Q: What is the target here, and what does the antibody look like at the outset? The target is a DUF2914 domain-containing protein from the bacterium Gallaecimonas, and its sequence is: MGLALPALAQDLQLARSLLCRDVVQREPAGIIEAEQLPAGVDKLVLFTEIKDGSGQKVHHRWYHNGELQADVALRIGADRWRTWSEKKVSPGQWRLEVLNDGGDLLYQRTLTLGPVESPSP
The starting antibody, given as its heavy (HC) and light (LC) variable domains, is: VH: QVQLQQPGTELVKPGASVKLSCKASGYIFTEFNMHWVKQRPGQGLEWIGHINTNNGRTNYNEKFKRMATLTVDKSSSTAYMQLSSLTSEDSAVYYCARESRIFPNTMAYWGQGTSVTVSS VL: EIQMTQTTSSLSASLGDRVTISCRASQDIDGYLNWYQQKPDGTVKLLIYYASILHSGVPSRFSGSGSGTDYSLTISNLEQEDIATYFCQQGYDNPLTFGGGTKLEIK

The two are predicted to dock like this:
Amino acid sequence: MGLALPALAQDLQLARSLLCRDVVQREPAGIIEAEQLPAGVDKLVLFTEIKDGSGQKVHHRWYHNGELQADVALRIGADRWRTWSEKKVSPGQWRLEVLNDGGDLLYQRTLTLGPVESPSP
Amino acid sequence: QVQLQQPGTELVKPGASVKLSCKASGYIFTEFNMHWVKQRPGQGLEWIGHINTNNGRTNYNEKFKRMATLTVDKSSSTAYMQLSSLTSEDSAVYYCARESRIFPNTMAYWGQGTSVTVSS
Amino acid sequence: EIQMTQTTSSLSASLGDRVTISCRASQDIDGYLNWYQQKPDGTVKLLIYYASILHSGVPSRFSGSGSGTDYSLTISNLEQEDIATYFCQQGYDNPLTFGGGTKLEIK
């Protein structure tokens, strides 16, 4: 319990962070909890619900096999806000990150999008 | 096979400090926040706070902010809670708990708890 | 701070029974409601999260329901191993808070 300081930006928090197949009426559909997905999956959605972030941005970063594929800046319009990004995906290792505007990592997840049968060398 | 290993007991004197450990195994330590929860004998559960195990960023219940300090050691996959200036009201079992994959505020896996006794 | 109330502190039932444990929040928590089981030895396990989702490895005789401020945990076909204290917890806003617990005994 300390003395009040000059107003500072609120530290935004995640209420939810998840992968899913789609968003319907601002809620995730086809929620994905597995670390391994079959090769036929060709779109993923990174869904986040943010609290205490009004007026700030949250960043969704998509990495495929270690390479940055997208860095999506998403505006936060209220004290409790649902926002998402989607990506066409191909097989391999995916890493997903959620960051605040200061670059602080709030969430990360790694998954494997299933291998197709390897062609003979 | 998520496991959170905590020492069983700690005996401390009033006014002293203690550092409780929570060693994690069976998952990627830096992907999940770690929560800490207090339970006094015969009482309910109180949330102390949580720590981001990747970057050390903390969120505290204001009730505990002046006496609890959360830290992590990524190289040993261990979360720590230091409790300072202990009184008899701090005698309790202290649990660590790992968040769920989807909901940061859901405590999906729990340690066995450390029983802290503050005796005069 | 959101207050969580479990009005039943203790409950007795027979093997094979169906019981329902209630939990009420002091404000709408939008389904951010978890249920935990604490065994007599102190072991704590998550049963249900987000009001109704069954945690991995939890028997299907456990189920959760509710919305807004009113939530419940239902245990069907009670077994001896269900002797425990059951806690609800809201994950909607900080500080996270728990209900007072409902101790289940089997006769």

A: HC holds one side of the site. Its Asn52 and Asn55 hydrogen-bond to the backbone of target Leu105, Arg57 pairs with target Asp104, and the loop from Arg101 to Pro104 runs along target Leu14 to Leu18. LC covers the other side, with Tyr32 at target Ala15 and Arg16, Tyr92 at target Arg80 and Asp93 paired with target Lys51. Residues are numbered straight along each chain. The structures, and every effect on binding described here, come from computation; no experiment has tested them.

Q: Trial 1 puts serine in place of HC Asn55. Should this mutation be avoided?

A: Yes, predicted binding drops by a large margin, and the parent sequence stays as it is. Asn55 sits in CDR-H2, where its side chain hydrogen-bonds to the backbone of target Leu105. Ser55 keeps no lasting contact with the target. The likely reason is size: serine is shorter and may not reach the same partner.

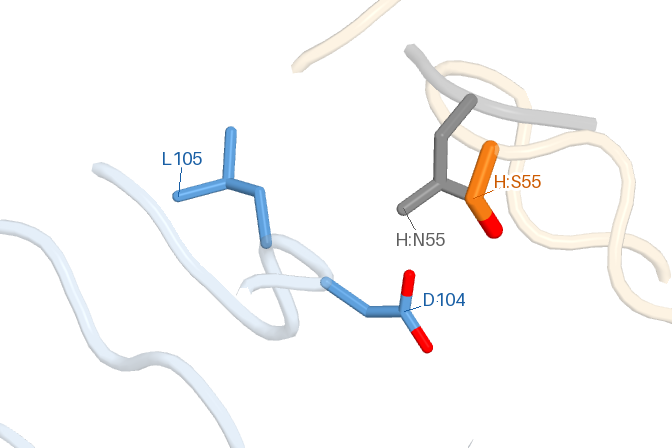
Serine in place of HC Asn55, with target Asp104 and Leu105. Only one of the repeated predictions is pictured each time, with dashes for its possible hydrogen bonds; the text goes by what most predictions agree on, which may be fewer bonds.

Q: Trial 2 puts serine in place of HC Glu99, at the start of CDR-H3. How does this mutation rate as a change to the antibody's binding?

A: Beneficial, most likely: predicted binding improves, and serine at 99 joins the parent sequence. The contacts don't say why. Neither the glutamate nor the serine holds a steady contact with the target, so the gain has no visible source at the interface.

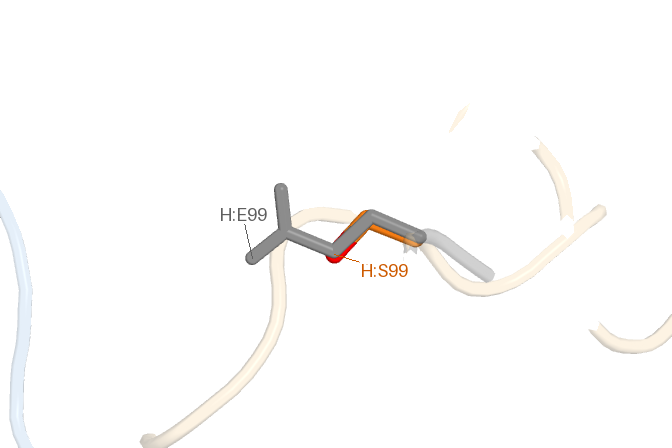
Serine in place of HC Glu99, with no target residue close enough to be drawn.

Q: Trial 3 puts serine in place of HC Phe103. Does this mutation reduce the antibody's affinity for the target?

A: Yes, the predictions have it falling sharply, so phenylalanine stays. In the parent sequence Phe103, in CDR-H3, lies against target Arg16. Ser103 instead hydrogen-bonds to the backbone of target Ala15, and a few contacts appear elsewhere, including one from LC Tyr49 to target Glu33. These don't rescue the design, probably because a small polar side chain can't replace the broad nonpolar surface of phenylalanine.

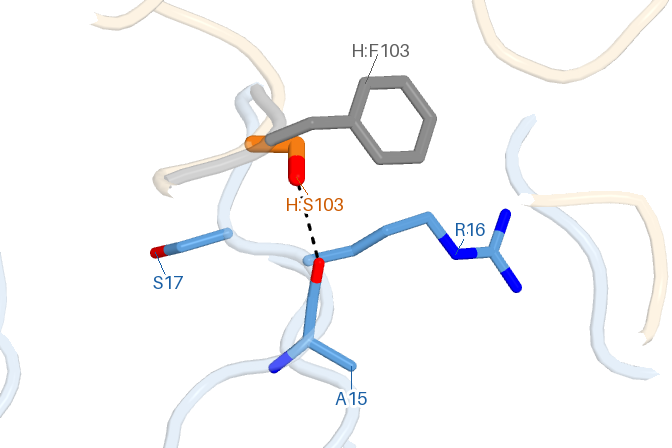
Serine in place of HC Phe103, with target Ala15, Arg16 and Ser17.

Q: Trial 4 returns to the same position with isoleucine in place of HC Phe103. What happens to binding with this mutation?

A: Nothing much; it is predicted to be roughly unchanged, and the parent sequence keeps its phenylalanine. Ile103 makes only slight contact with target Ala15 and Arg16, while nearby LC Tyr32 now rests on Arg16. Isoleucine is still bulky and nonpolar, unlike serine, which may be why it is tolerated. An aromatic ring doesn't seem essential here.

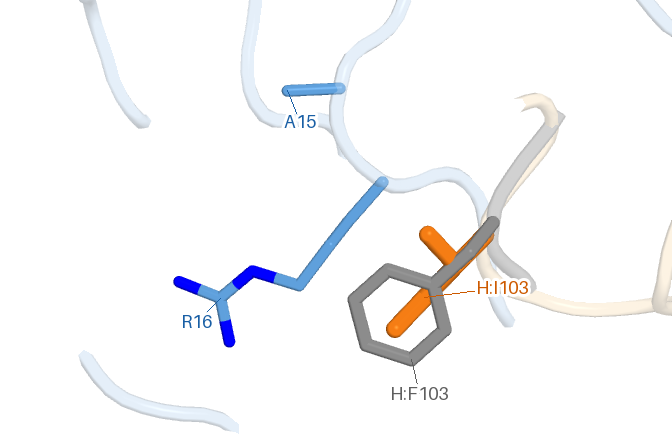
Isoleucine in place of HC Phe103, with target Ala15 and Arg16.

Q: Trial 5 puts serine in place of HC Arg101. Does this mutation make the antibody stickier to the target?

A: No, less sticky, according to the predictions, and the arginine is kept. Arg101, in CDR-H3, forms a salt bridge with target Glu35 and lies along target Arg109, even though the two positive charges sit close together. Ser101 only grazes target Ser17 and Tyr107. Serine carries no charge, so the loss of the salt bridge is the probable cause.

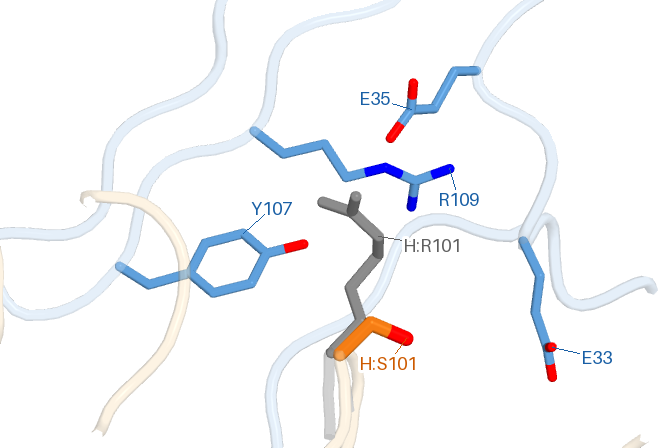
Serine in place of HC Arg101, with target Glu33, Glu35, Tyr107 and Arg109.

Q: Trial 6 moves to the light chain, with methionine in place of LC Tyr50. Should this mutation be avoided?

A: Not necessarily; it's predicted to be neutral, and the parent sequence carries on unaltered. Tyr50, in CDR-L2, has only a glancing contact with target Arg16, and Met50 has no steady one. With so little contact to lose, a small effect is unsurprising.

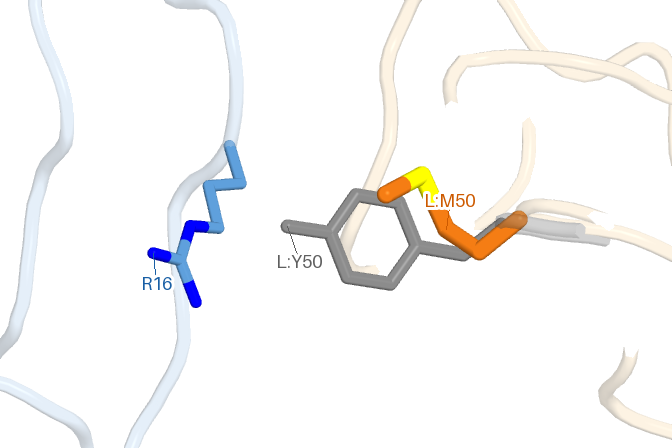
Methionine in place of LC Tyr50, with target Arg16.

Q: Trial 7 goes further, with glycine in place of LC Tyr50. How does this mutation rate?

A: Neutral, most likely, and the tyrosine remains. Glycine removes the side chain altogether, and the light touch on target Arg16 goes with it. Meanwhile LC Tyr32 comes to rest on Arg16, and LC Tyr49 hydrogen-bonds to target Glu33. Like the methionine result, this suggests that the side chain at 50 contributes little in this parent sequence.

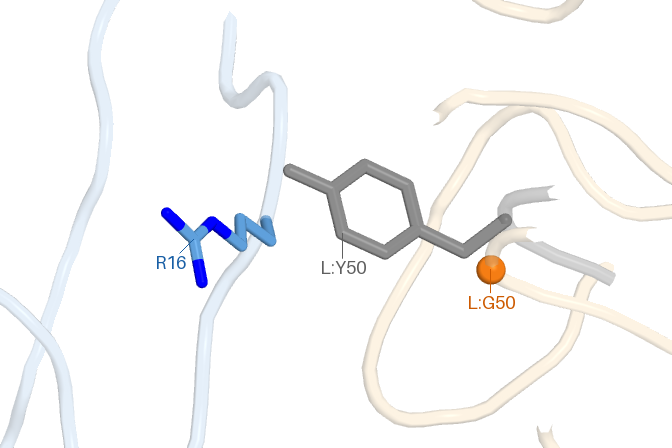
Glycine in place of LC Tyr50, with target Arg16.

Q: Trial 8 puts arginine in place of HC Phe103. Does this mutation reduce the antibody's affinity for the target?

A: Yes, it is predicted to reduce it, so Phe103 stays again. Arg103 still lies against target Arg16, as phenylalanine does, but now brings a positive charge close to another. That repulsion is a plausible reason for the loss: the side chain is large enough, but it isn't nonpolar.

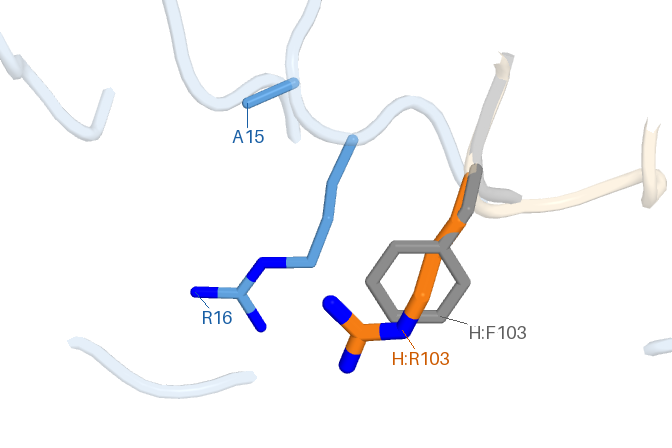
Arginine in place of HC Phe103, with target Ala15 and Arg16.

Q: Trial 9 combines two mutations, serine in place of HC Asn55 and aspartate in place of HC Asn105. What happens to binding with both?

A: It improves, by prediction, and both mutations enter the parent sequence. Asn55 gives up its hydrogen bond to the backbone of target Leu105, and Ser55 now sits against target Asp104. In CDR-H3, Asn105 has no steady contact, whereas Asp105 forms a salt bridge with target Lys51. HC Glu31 loses its contacts with target Arg109 and Thr110, while HC Arg101 gains some with target Tyr107 and Gln108. The new pairing of opposite charges may help, but Asp105 is never tried alone, so the gain belongs to the pair.

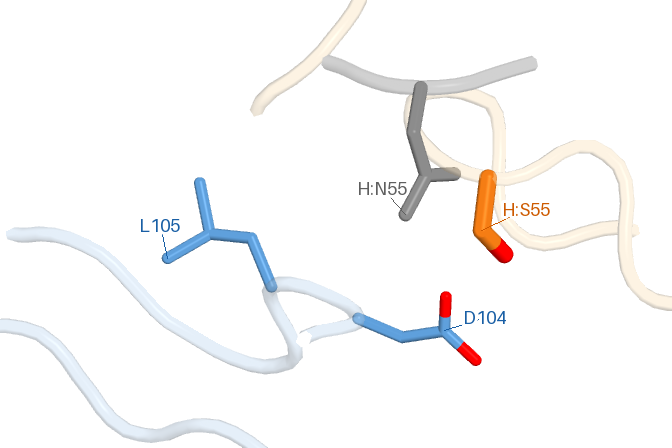
Serine in place of HC Asn55, from the paired trial, with target Asp104 and Leu105.

Q: Trial 10 puts threonine in place of HC Ile102. Does this mutation make the antibody stickier to the target?

A: No, about equally sticky in the predictions, and isoleucine stays. Ile102, in CDR-H3, shares a backbone-to-backbone hydrogen bond with target Ser17 and leans on target Leu18 and Glu33. Thr102 keeps the backbone bond and the contact with Leu18 but loses Glu33. The contacts that survive may be enough to hold binding level.

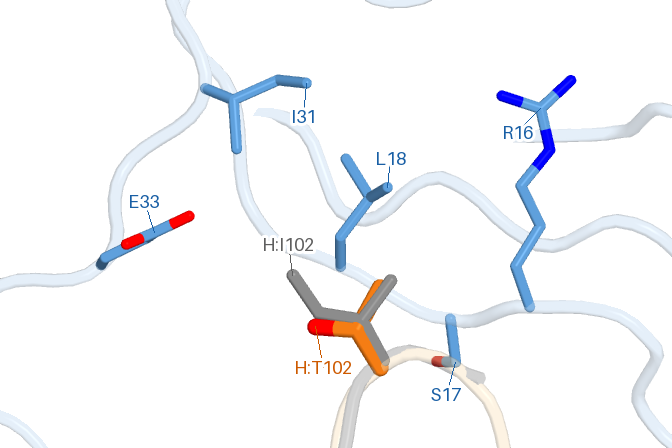
Threonine in place of HC Ile102, with target Arg16, Ser17, Leu18, Ile31 and Glu33.

Q: Trial 11 puts glutamine in place of LC Tyr92. Should this mutation be avoided?

A: Yes, predicted binding drops, and the tyrosine is retained. Tyr92, in CDR-L3, hydrogen-bonds through its backbone to target Lys51 and Arg80 while its side chain lies over Arg80. Gln92 keeps the backbone bonds and adds a hydrogen bond to Arg80, but that packing is gone. The aromatic ring's contact with the arginine is probably worth more than the polar bond replacing it.

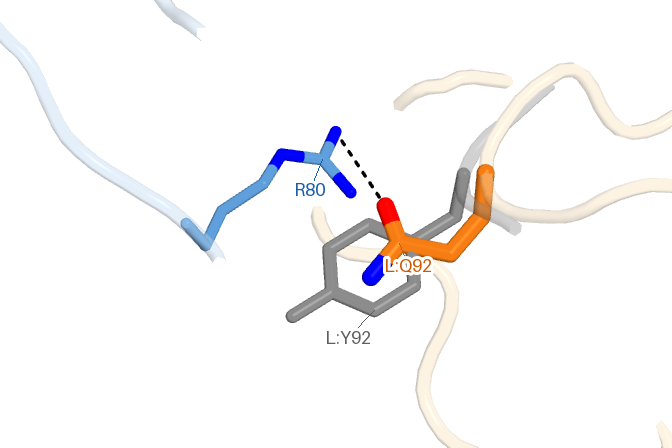
Glutamine in place of LC Tyr92, with target Arg80.

Q: Trial 12 puts leucine in place of HC Ile102. How does this mutation rate?

A: Harmful, most likely, with a large predicted loss, so isoleucine stays. Yet Leu102 has the same listed contacts as Ile102: the backbone bond to target Ser17 and packing against target Leu18 and Glu33. Nearby, HC Arg101 loses its contacts with target Tyr107 and Gln108. The contacts at 102 itself don't explain so large a fall.

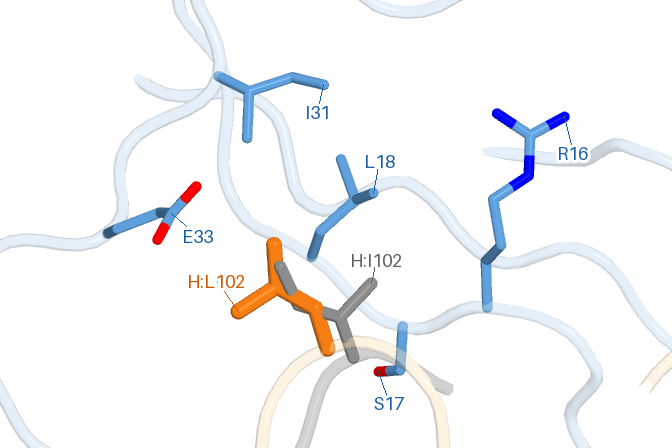
Leucine in place of HC Ile102, with target Arg16, Ser17, Leu18, Ile31 and Glu33.

Q: Trial 13 puts aspartate in place of HC Ile102. Does this mutation reduce the antibody's affinity for the target?

A: No, it is predicted to raise it, and aspartate joins the parent sequence. Asp102 keeps the backbone bond to target Ser17 and the contact with target Leu18, and adds a hydrogen bond to target Tyr107. Its negative charge does sit near that of target Glu33, but HC Arg101 now forms a salt bridge with Glu33. The new polar contacts plausibly outweigh the repulsion. Arg101 loses the same contacts with Tyr107 and Gln108 as in the leucine trial, so that loss alone can't account for leucine's poor result.

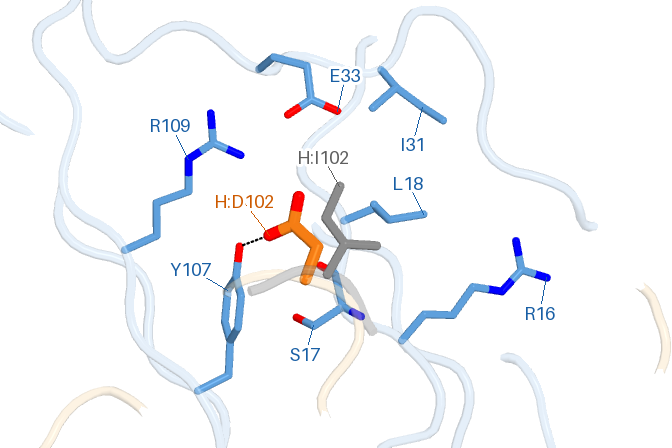
Aspartate in place of HC Ile102, with target Arg16, Ser17, Leu18, Ile31, Glu33, Tyr107 and Arg109.

Q: Trial 14 puts glycine in place of HC Arg101. What happens to binding with this mutation?

A: It gets weaker, by prediction, and the parent sequence keeps its arginine. Arg101 now bridges to target Glu33 and lies along target Arg109. Gly101 has only a faint contact with target Tyr107. As with serine, losing the positive charge and its salt bridge is the likely cause.

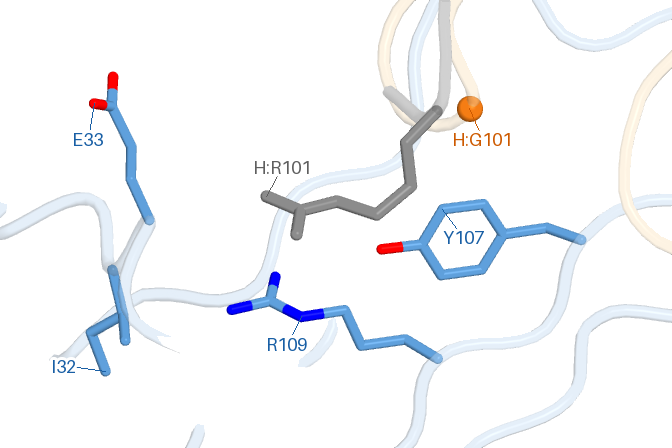
Glycine in place of HC Arg101, with target Ile32, Glu33, Tyr107 and Arg109.

Q: Which design comes out best overall?

A: The parent sequence left standing after trial 14, with HC Ser55, Ser99, Asp102 and Asp105. It is predicted to bind far better than the starting antibody. Its sequence is: VH: QVQLQQPGTELVKPGASVKLSCKASGYIFTEFNMHWVKQRPGQGLEWIGHINTNSGRTNYNEKFKRMATLTVDKSSSTAYMQLSSLTSEDSAVYYCARSSRDFPDTMAYWGQGTSVTVSS VL: EIQMTQTTSSLSASLGDRVTISCRASQDIDGYLNWYQQKPDGTVKLLIYYASILHSGVPSRFSGSGSGTDYSLTISNLEQEDIATYFCQQGYDNPLTFGGGTKLEIK

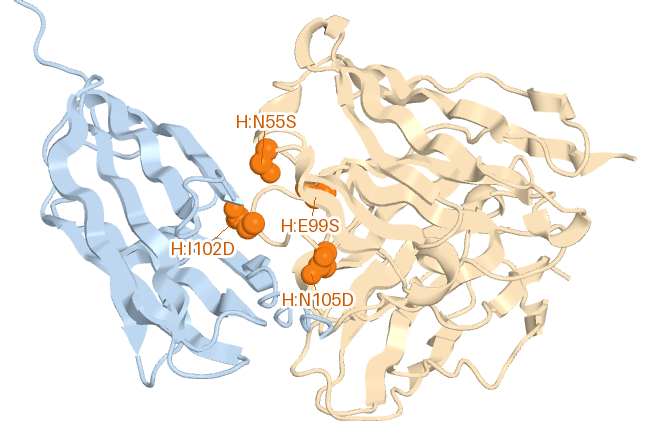
The whole final complex, with the target in pale blue, the antibody in pale orange and the side chains that differ from the start as orange spheres.

Q: So what does this target want from a binder?

A: The predictions favor matching its charges and covering its strand around Arg16. HC 101 should be arginine, facing the acidic Glu33 and Glu35; serine and glycine both lose there. HC 103 wants a bulky nonpolar side chain, phenylalanine or isoleucine, and neither a small polar one nor a positive charge beside Arg16. LC 92 favors tyrosine over Arg80. At HC 102 aspartate does best, threonine matches isoleucine, and leucine is best avoided, though the contacts don't show why. Aspartate at HC 105, opposite Lys51, looks promising, but it is tested only together with serine at HC 55, a mutation that does badly alone in the starting design. Serine at HC 99 helps for no visible reason. LC 50 tolerates change in the trials, though its tyrosine hydrogen-bonds to Arg16 in the final design, where no replacement is tested. HC Arg57, paired there with Asp11 and Asp104, is never varied; its charge suits the site, so keeping it is the cautious choice.